# Substitutions in a minibinder against a chorismate mutase domain

The target was a chorismate mutase domain-containing protein from Actinomycetes.

Target sequence: MSIVEVRSQIDLIDEQIVKLLAARQKLVKEAARYKSDEHAVRAPDRRATMMARRREWAITEGVSPDVVGRVYEAMIDSFIDLELQEHARITETSPDG

Starting binder sequence: LEELIQKLRDTIAVLEEKISILNGIIMTLLSKLASGKVSKEDRAAIRKTIDKLFEIIESIERQIELYDETIFELKEELRHHHHQ

Here is the predicted structure of the unmutated complex.
Amino acid sequence: MSIVEVRSQIDLIDEQIVKLLAARQKLVKEAARYKSDEHAVRAPDRRATMMARRREWAITEGVSPDVVGRVYEAMIDSFIDLELQEHARITETSPDG
Amino acid sequence: LEELIQKLRDTIAVLEEKISILNGIIMTLLSKLASGKVSKEDRAAIRKTIDKLFEIIESIERQIELYDETIFELKEELRHHHHQ
């Protein structure tokens, strides 16, 4: 397989990853509806549990747990910010809504 | 209602501390698995232990979710009283 073919395969995988992130975003926005306050959104011990499980999956799949850990740290940080924004939007009483 | 909400938050904090301890144990066991320095038999036992620890954490998380729902309901009741 040529380097061009390898890069093309990576591009296909990355497109699928973005589609999965879109699906994840929809669920994160839905989850914001069930949270009582900002502390519930941030959920630091739930985050630690999620990270441990992703590392476990990485070991099972033969992926570097360090790579998976770094990816999920950034991803979870970003989605917590998005969930906080959605939670604030839901609790807002703006007439333009 | 404020006093009850605070009691529920205090209870959640205790439960979260328990999860933190369990996560620390899980991370130690995962580090051992990642090292590749354990026998195949020990690896299976460690994974079984990790699974049990995740089950305990999930049970605690379900309890926290119930308290979170109760806090939400009490905050809505507080808003109703405060609105007047």

Every structure and effect reported here came from computational prediction, not measurement.

## Variant 1

I19M, L33K, A34R and F54M, placed in the starting design (the first incumbent), were predicted to be unfavorable to binding. On binder helix 1, I19 had packed against target D45 and L33 against target I59, which A34 grazed. On helix 2, F54 had covered target T49, A52, R53 and E56. The variant had no reliable pose, but losing the ring or bringing charges beside nonpolar target I59 may have hurt.

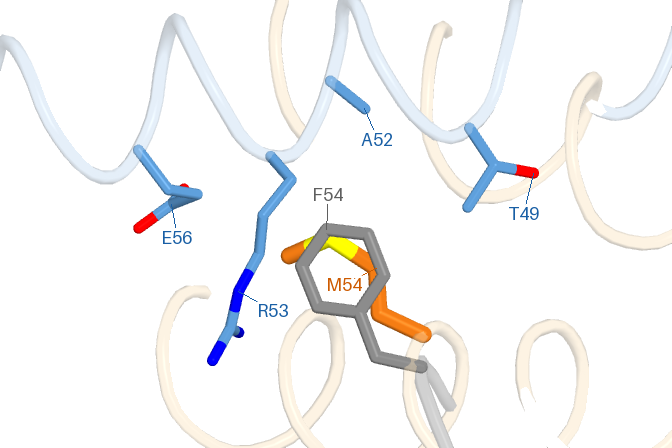
F54M is shown with the old side chain in gray, the new one in orange, and target T49, A52, R53 and E56 in blue. Only one of the repeated predictions is pictured each time, with dashes for its possible hydrogen bonds; only those that persist from model to model count as bonds in the text.

## Variant 2

For E16L, L30V, I50F and E61D, the computed verdict was unfavorable. Binder E16 had hydrogen-bonded to target H39, and E61 had formed a salt bridge with target R46. L30 had rested on target A52, E56 and I59, while I50 skimmed target E56. Leucine cannot make that hydrogen bond and valine has less reach, although the uncertain complex left the cause open.

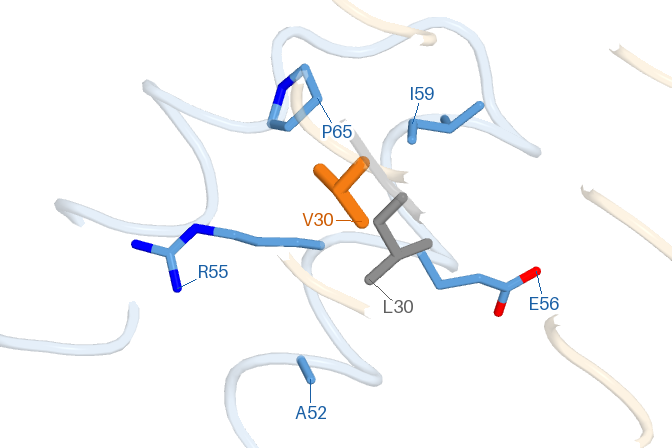
L30V is shown with target A52, R55, E56 and I59.

## Variant 3

The binder with N23S, L30K and F54H was expected to bind less avidly than the incumbent. N23, on helix 1, had hydrogen-bonded to target T49 and the target D45 backbone while packing against target A48 and T49. No dependable pose emerged. Serine was perhaps too short to make both bonds, and the other substitutions made two packing residues more polar.

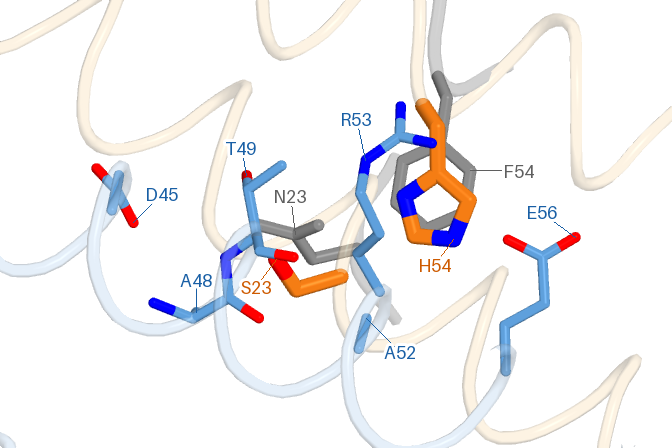
F54H and N23S are overlaid on the earlier pose, beside target D45, A48, T49 and A52.

## Variant 4

Swapping in L30M, A34D and E58Q gave a weaker predicted binder. Binder L30 and A34 had bordered target I59, whereas E58 had no lasting contact. A more flexible side chain or a short acidic one may have suited that nonpolar patch poorly, but the new contacts were unresolved.

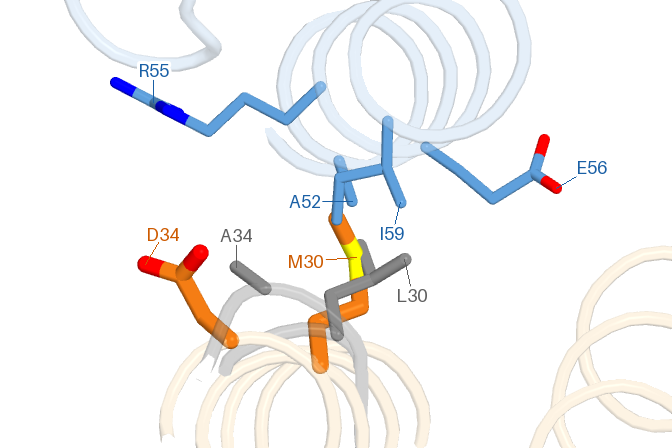
L30M and A34D are shown with target A52, R55, E56 and I59.

## Variant 5

The complex with the E16R, L30R, R47I and F54K variant was modelled as less tight than the incumbent's. R47I removed the group that had hydrogen-bonded to target T60, and E16R replaced the partner of target H39. The binder could not be placed reliably, plausibly because charges had supplanted hydrophobic L30 and F54 around target A52.

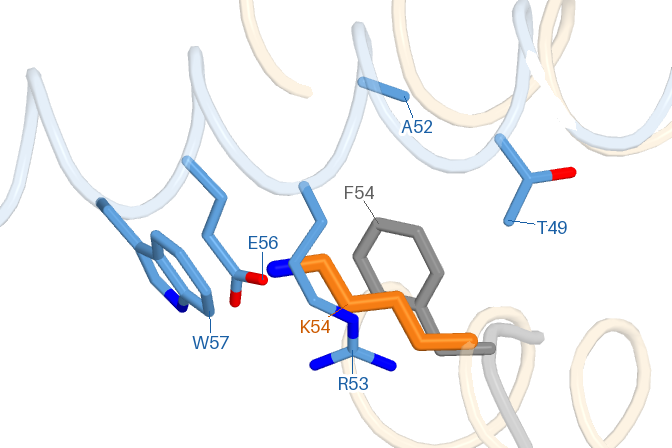
F54K is overlaid on the earlier pose, beside target T49, A52, R53 and E56.

## Variant 6

With R9Y and I57V in the binder, predicted affinity roughly held, and the incumbent stayed. Binder R9 had lacked a steady partner, whereas Y9 packed against and hydrogen-bonded to target D37. V57 touched target T49, as I57 had. Elsewhere, packing on target H39 and R46 was gained, but binder R47 lost its bond to target T60 and binder E61 neared like-charged target D45. These changes may have cancelled out.

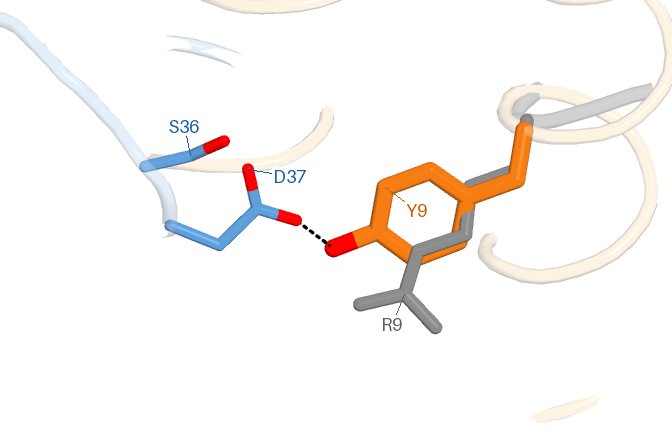
R9Y is shown with target S36 and D37.

## Variant 7

R9N, N23K and I57N appeared unfavorable to predicted binding. Binder N23 and I57 had both met target T49. No trustworthy pose resulted, but lysine probably could not reproduce the amide's hydrogen bonds, and N57 offered less nonpolar surface.

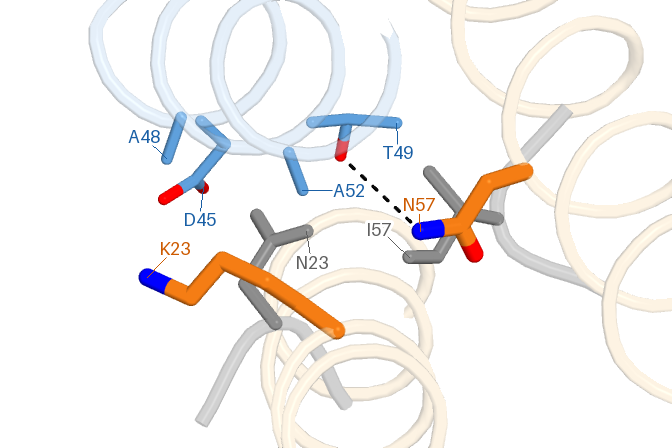
N23K and I57N are shown with target D45, A48, T49 and A52.

## Variant 8

For R9A, I57N and E58Y, the predicted verdict was unfavorable. Of the replaced residues, only I57 had a steady contact, with target T49. Its repeated replacement by asparagine suggested a need for hydrophobic packing there, although I57N was not isolated and the pose was uncertain.

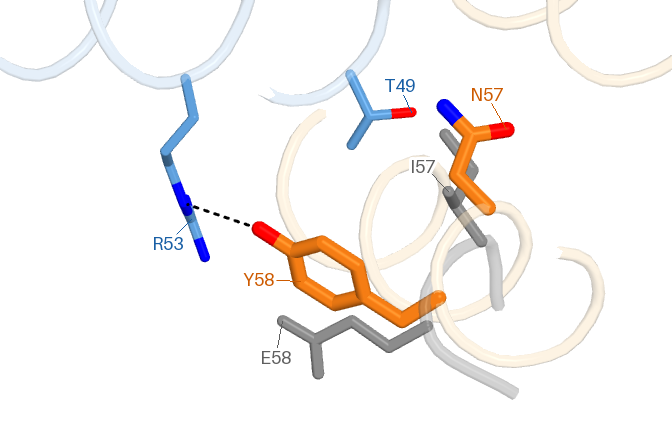
E58Y and I57N are shown with target T49 and R53.

## Variant 9

The binder with E16D, F54E and K75A was expected to bind less avidly than the incumbent. E16D shortened the partner of target H39, while K75 had only brushed target S36 and D37. The new interface was undefined, but trading a packed ring for a carboxylate near target E56 was a likely cost.

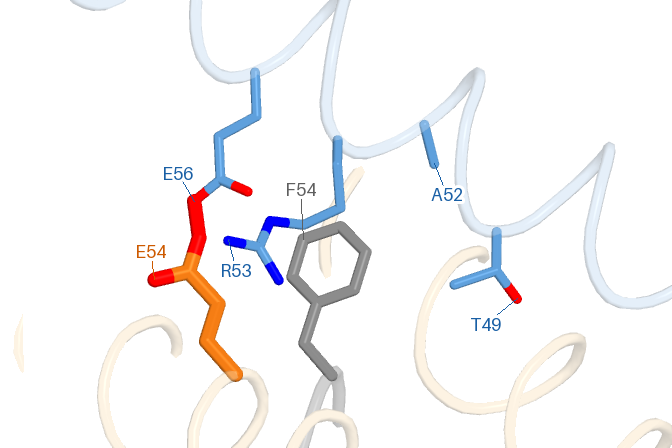
F54E is shown with target T49, A52, R53 and E56.

## Variant 10

Swapping in R47K, E61L, E65D and F72V, all on helix 2, gave a far stronger predicted binder, which became the incumbent. The salt bridge to target R46 moved from binder E61 to D65, a previously unengaged position, while L61 packed against the same arginine. This arrangement may have satisfied both its charged tip and its aliphatic stem, though no substitution was tested alone.

V72 preserved packing on target S36, which also gained packing from binder I71 and a hydrogen bond to its backbone from binder K75. K47 gave up the bond to target T60.

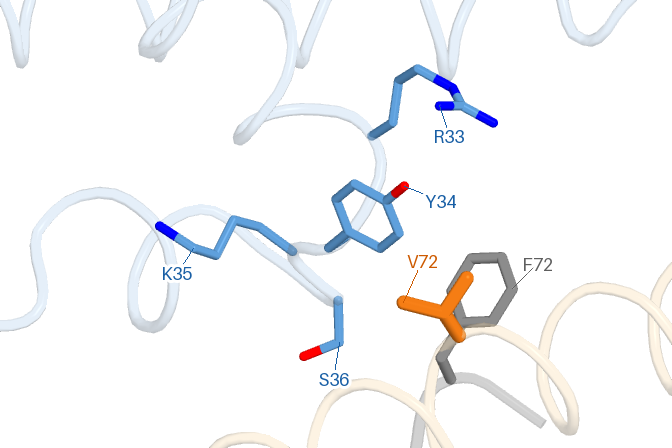
F72V is shown with target R33, Y34, K35 and S36.

## Variant 11

The complex with the A34E, S59G and D68N variant was modelled as tighter than the incumbent's, and all three substitutions were carried forward. Where binder A34 had merely grazed target I59, E34 packed against target R55, I59 and P65 and formed a salt bridge with that arginine, a plausible source of the gain. N68 retained a hydrogen bond to target S36 but lost D68's packing and backbone bond there. Binder position 59 made no steady contact before or after.

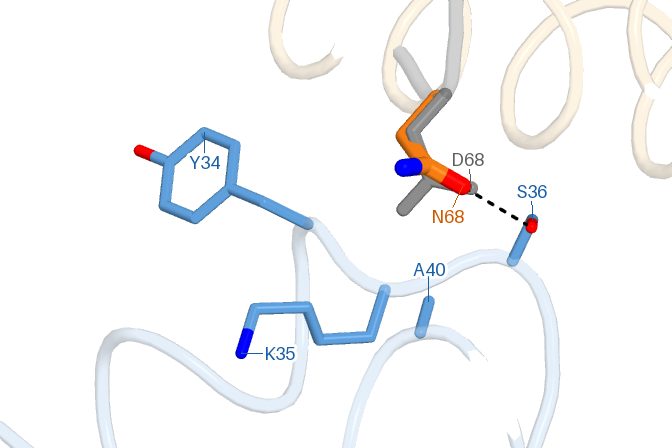
D68N is shown with target Y34, K35, S36 and A40.

## Variant 12

With F54I, D65R and R79L in the binder, predicted affinity fell sharply. The substitutions removed the ring over target T49, A52, R53 and E56, along with the salt-bridge partners of target R46 and D96. Binder R65 may also have repelled target R46, but no reliable pose was available to check.

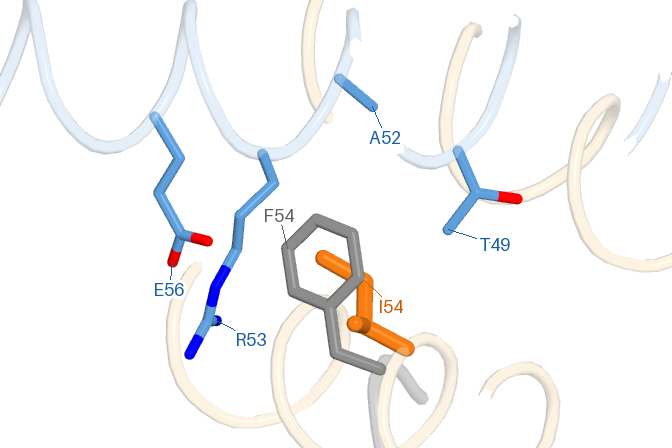
F54I is shown with target T49, A52, R53 and E56.

## Variant 13

E34M and E58K, placed in the incumbent, appeared highly unfavorable to predicted binding. Methionine could not keep E34's salt bridge to target R55, and lysine reversed a charge at the fringe of target R53. The pose was uncertain, but both changes may have worsened the electrostatic match.

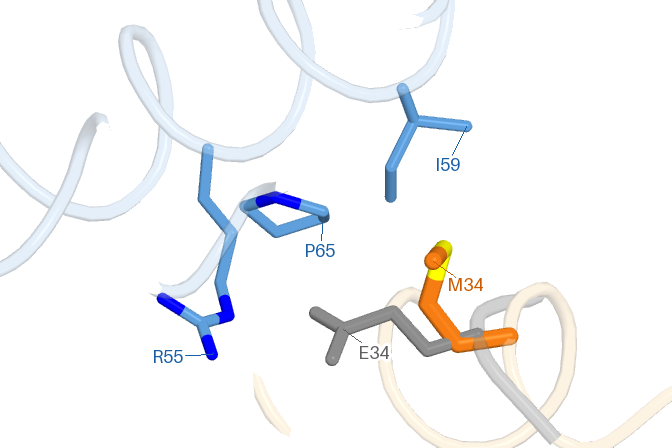
E34M is overlaid on the earlier pose, beside target R55, I59 and P65.

## Variant 14

For E34W, D51K, D65Q and E76R, the computed verdict was strongly unfavorable. Binder D51 and E76 had lain near like-charged target E56 and D96, so reversing them might have relieved repulsion. Any benefit was presumably outweighed by losing the salt bridges to target R55 and R46, although the new contacts were unresolved.

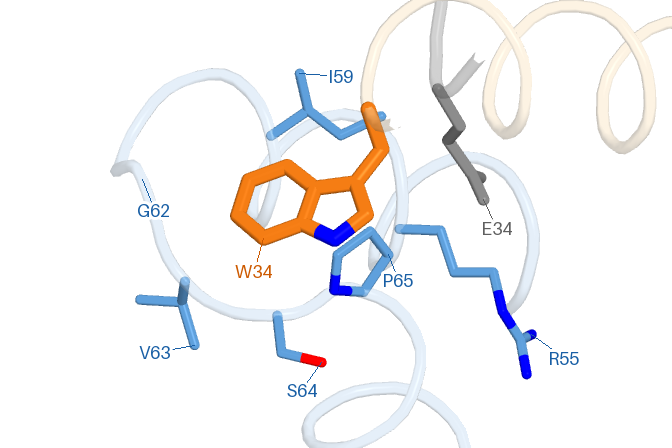
E34W is shown with target R55, I59 and G62 through P65.

## Variant 15

The binder with R9Y and K47L was expected to bind far less avidly than the incumbent. Binder R9 had by now formed a salt bridge with target D37, while K47 only skimmed target T60. Removing two positive charges may have mattered, but the variant had no dependable pose, and the old contacts did not explain so large a loss.

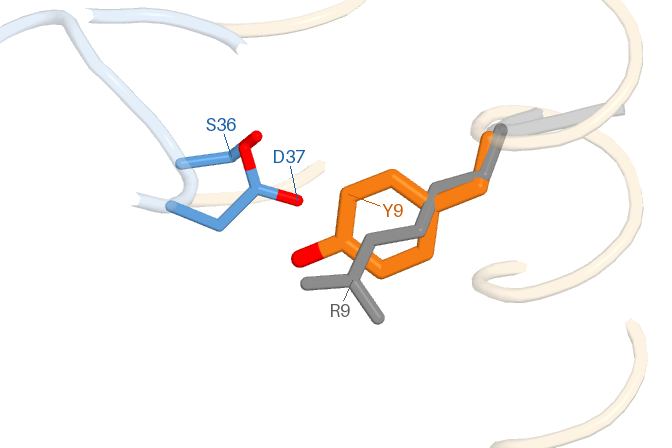
R9Y is overlaid on the earlier pose, beside target S36 and D37.

## Variant 16

Swapping in I19A and K75F gave a much weaker predicted binder. A19 still packed against target D45, though with a smaller side chain. F75 lost the lysine's hydrogen bond to the target S36 backbone and scarcely reached that residue. Binder R79 also lost its salt bridge to target D96. Thinner packing and the missing polar bonds may each have contributed.

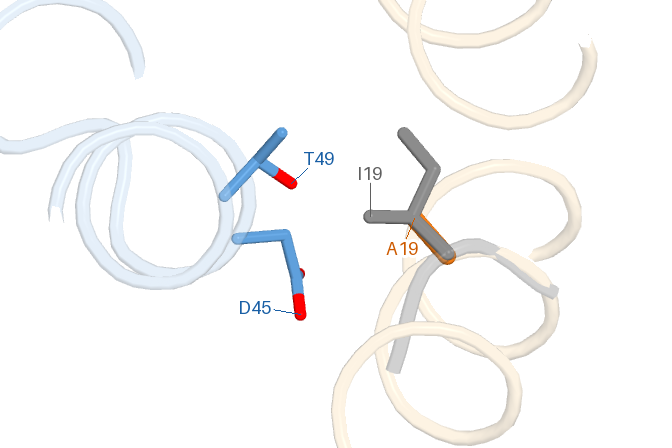
I19A is shown with target D45 and T49.

## Variant 17

The complex with the R9Y and I50M variant was modelled as tighter, making this design the incumbent. Y9 exchanged the salt bridge to target D37 for a hydrogen bond to target S36 and packing on both loop residues. M50 lay against target E56, which I50 had hardly reached. Binder L33 regained target I59, while M27 and F54 lost packing on target A52 and E56, respectively.

R9Y had now accompanied neutral, unfavorable and favorable predictions, so the accompanying substitutions and background probably mattered.

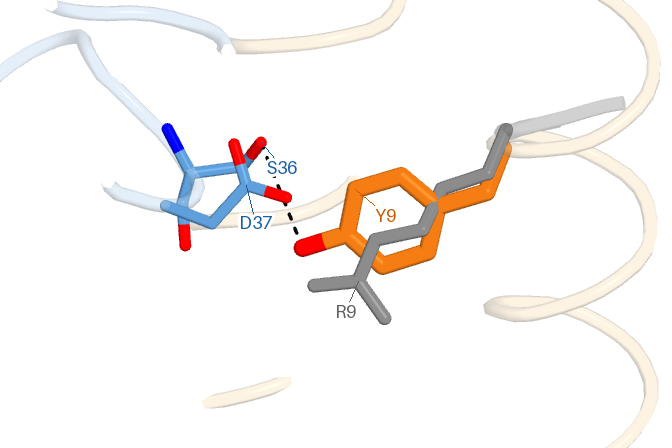
R9Y is shown with target S36 and D37.

## Variant 18

With E16Q, L30F and R79K in the binder, predicted affinity fell steeply. Q16 lost the hydrogen bond to target H39. F30 kept target A52 and E56 but exchanged target R55 for I59, while K79, like R79, only brushed the target's C-terminal tail. Binder L33 and E34 lost packing on target I59 and P65, and Y9 lost its bond to target S36. The bulkier ring may have displaced helix 1.

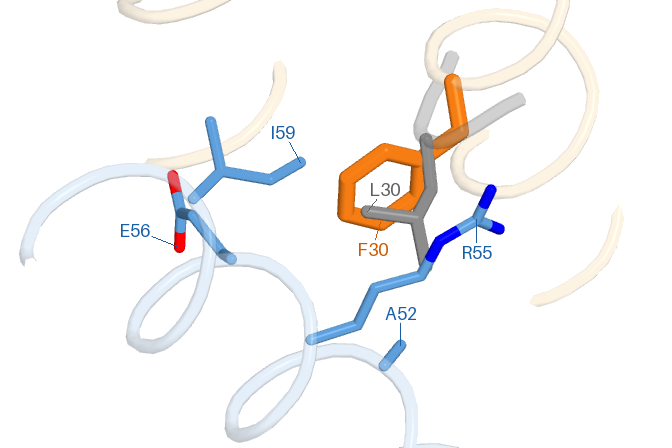
L30F is shown with target A52, R55, E56 and I59.

## The final design and the target's preferences

Variant 17 was the best design, with far stronger predicted binding than the start. It carried R9Y, A34E, R47K, I50M, S59G, E61L, E65D, D68N and F72V.

Final binder sequence: LEELIQKLYDTIAVLEEKISILNGIIMTLLSKLESGKVSKEDRAAIKKTMDKLFEIIEGILRQIDLYNETIVELKEELRHHHHQ

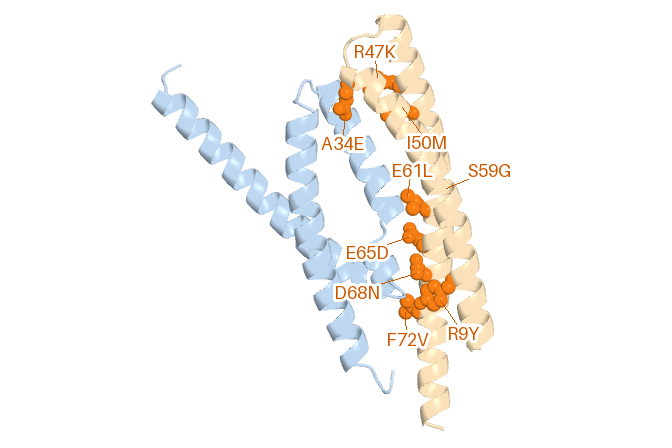
The final complex is shown with the target in pale blue, the binder in pale orange and the substituted side chains as orange spheres.

Because substitutions came in groups, preferences at single positions remained inferences. Along the target helix from D45 to T60, the predictions favored hydrophobic binder residues: I19, L30, L33, M50, F54 and an aliphatic side chain at 57. They also favored keeping binder N23 and E16 for hydrogen bonds to target D45, T49 and H39.

At target R46 and R55, the favored designs combined acidic partners with packing, through binder D65 with L61, and through E34. Around target S36, they supplied hydrogen bonds from binder Y9, N68 and K75 and nonpolar contact from I71 and V72. In the final model, binder K47 paired with target E56 and hydrogen-bonded to target T60.

The predictions disfavored every variant that replaced binder E16, I19, N23, L30, F54 or K75, made position 57 polar, or removed the acquired acids at 34 or 65.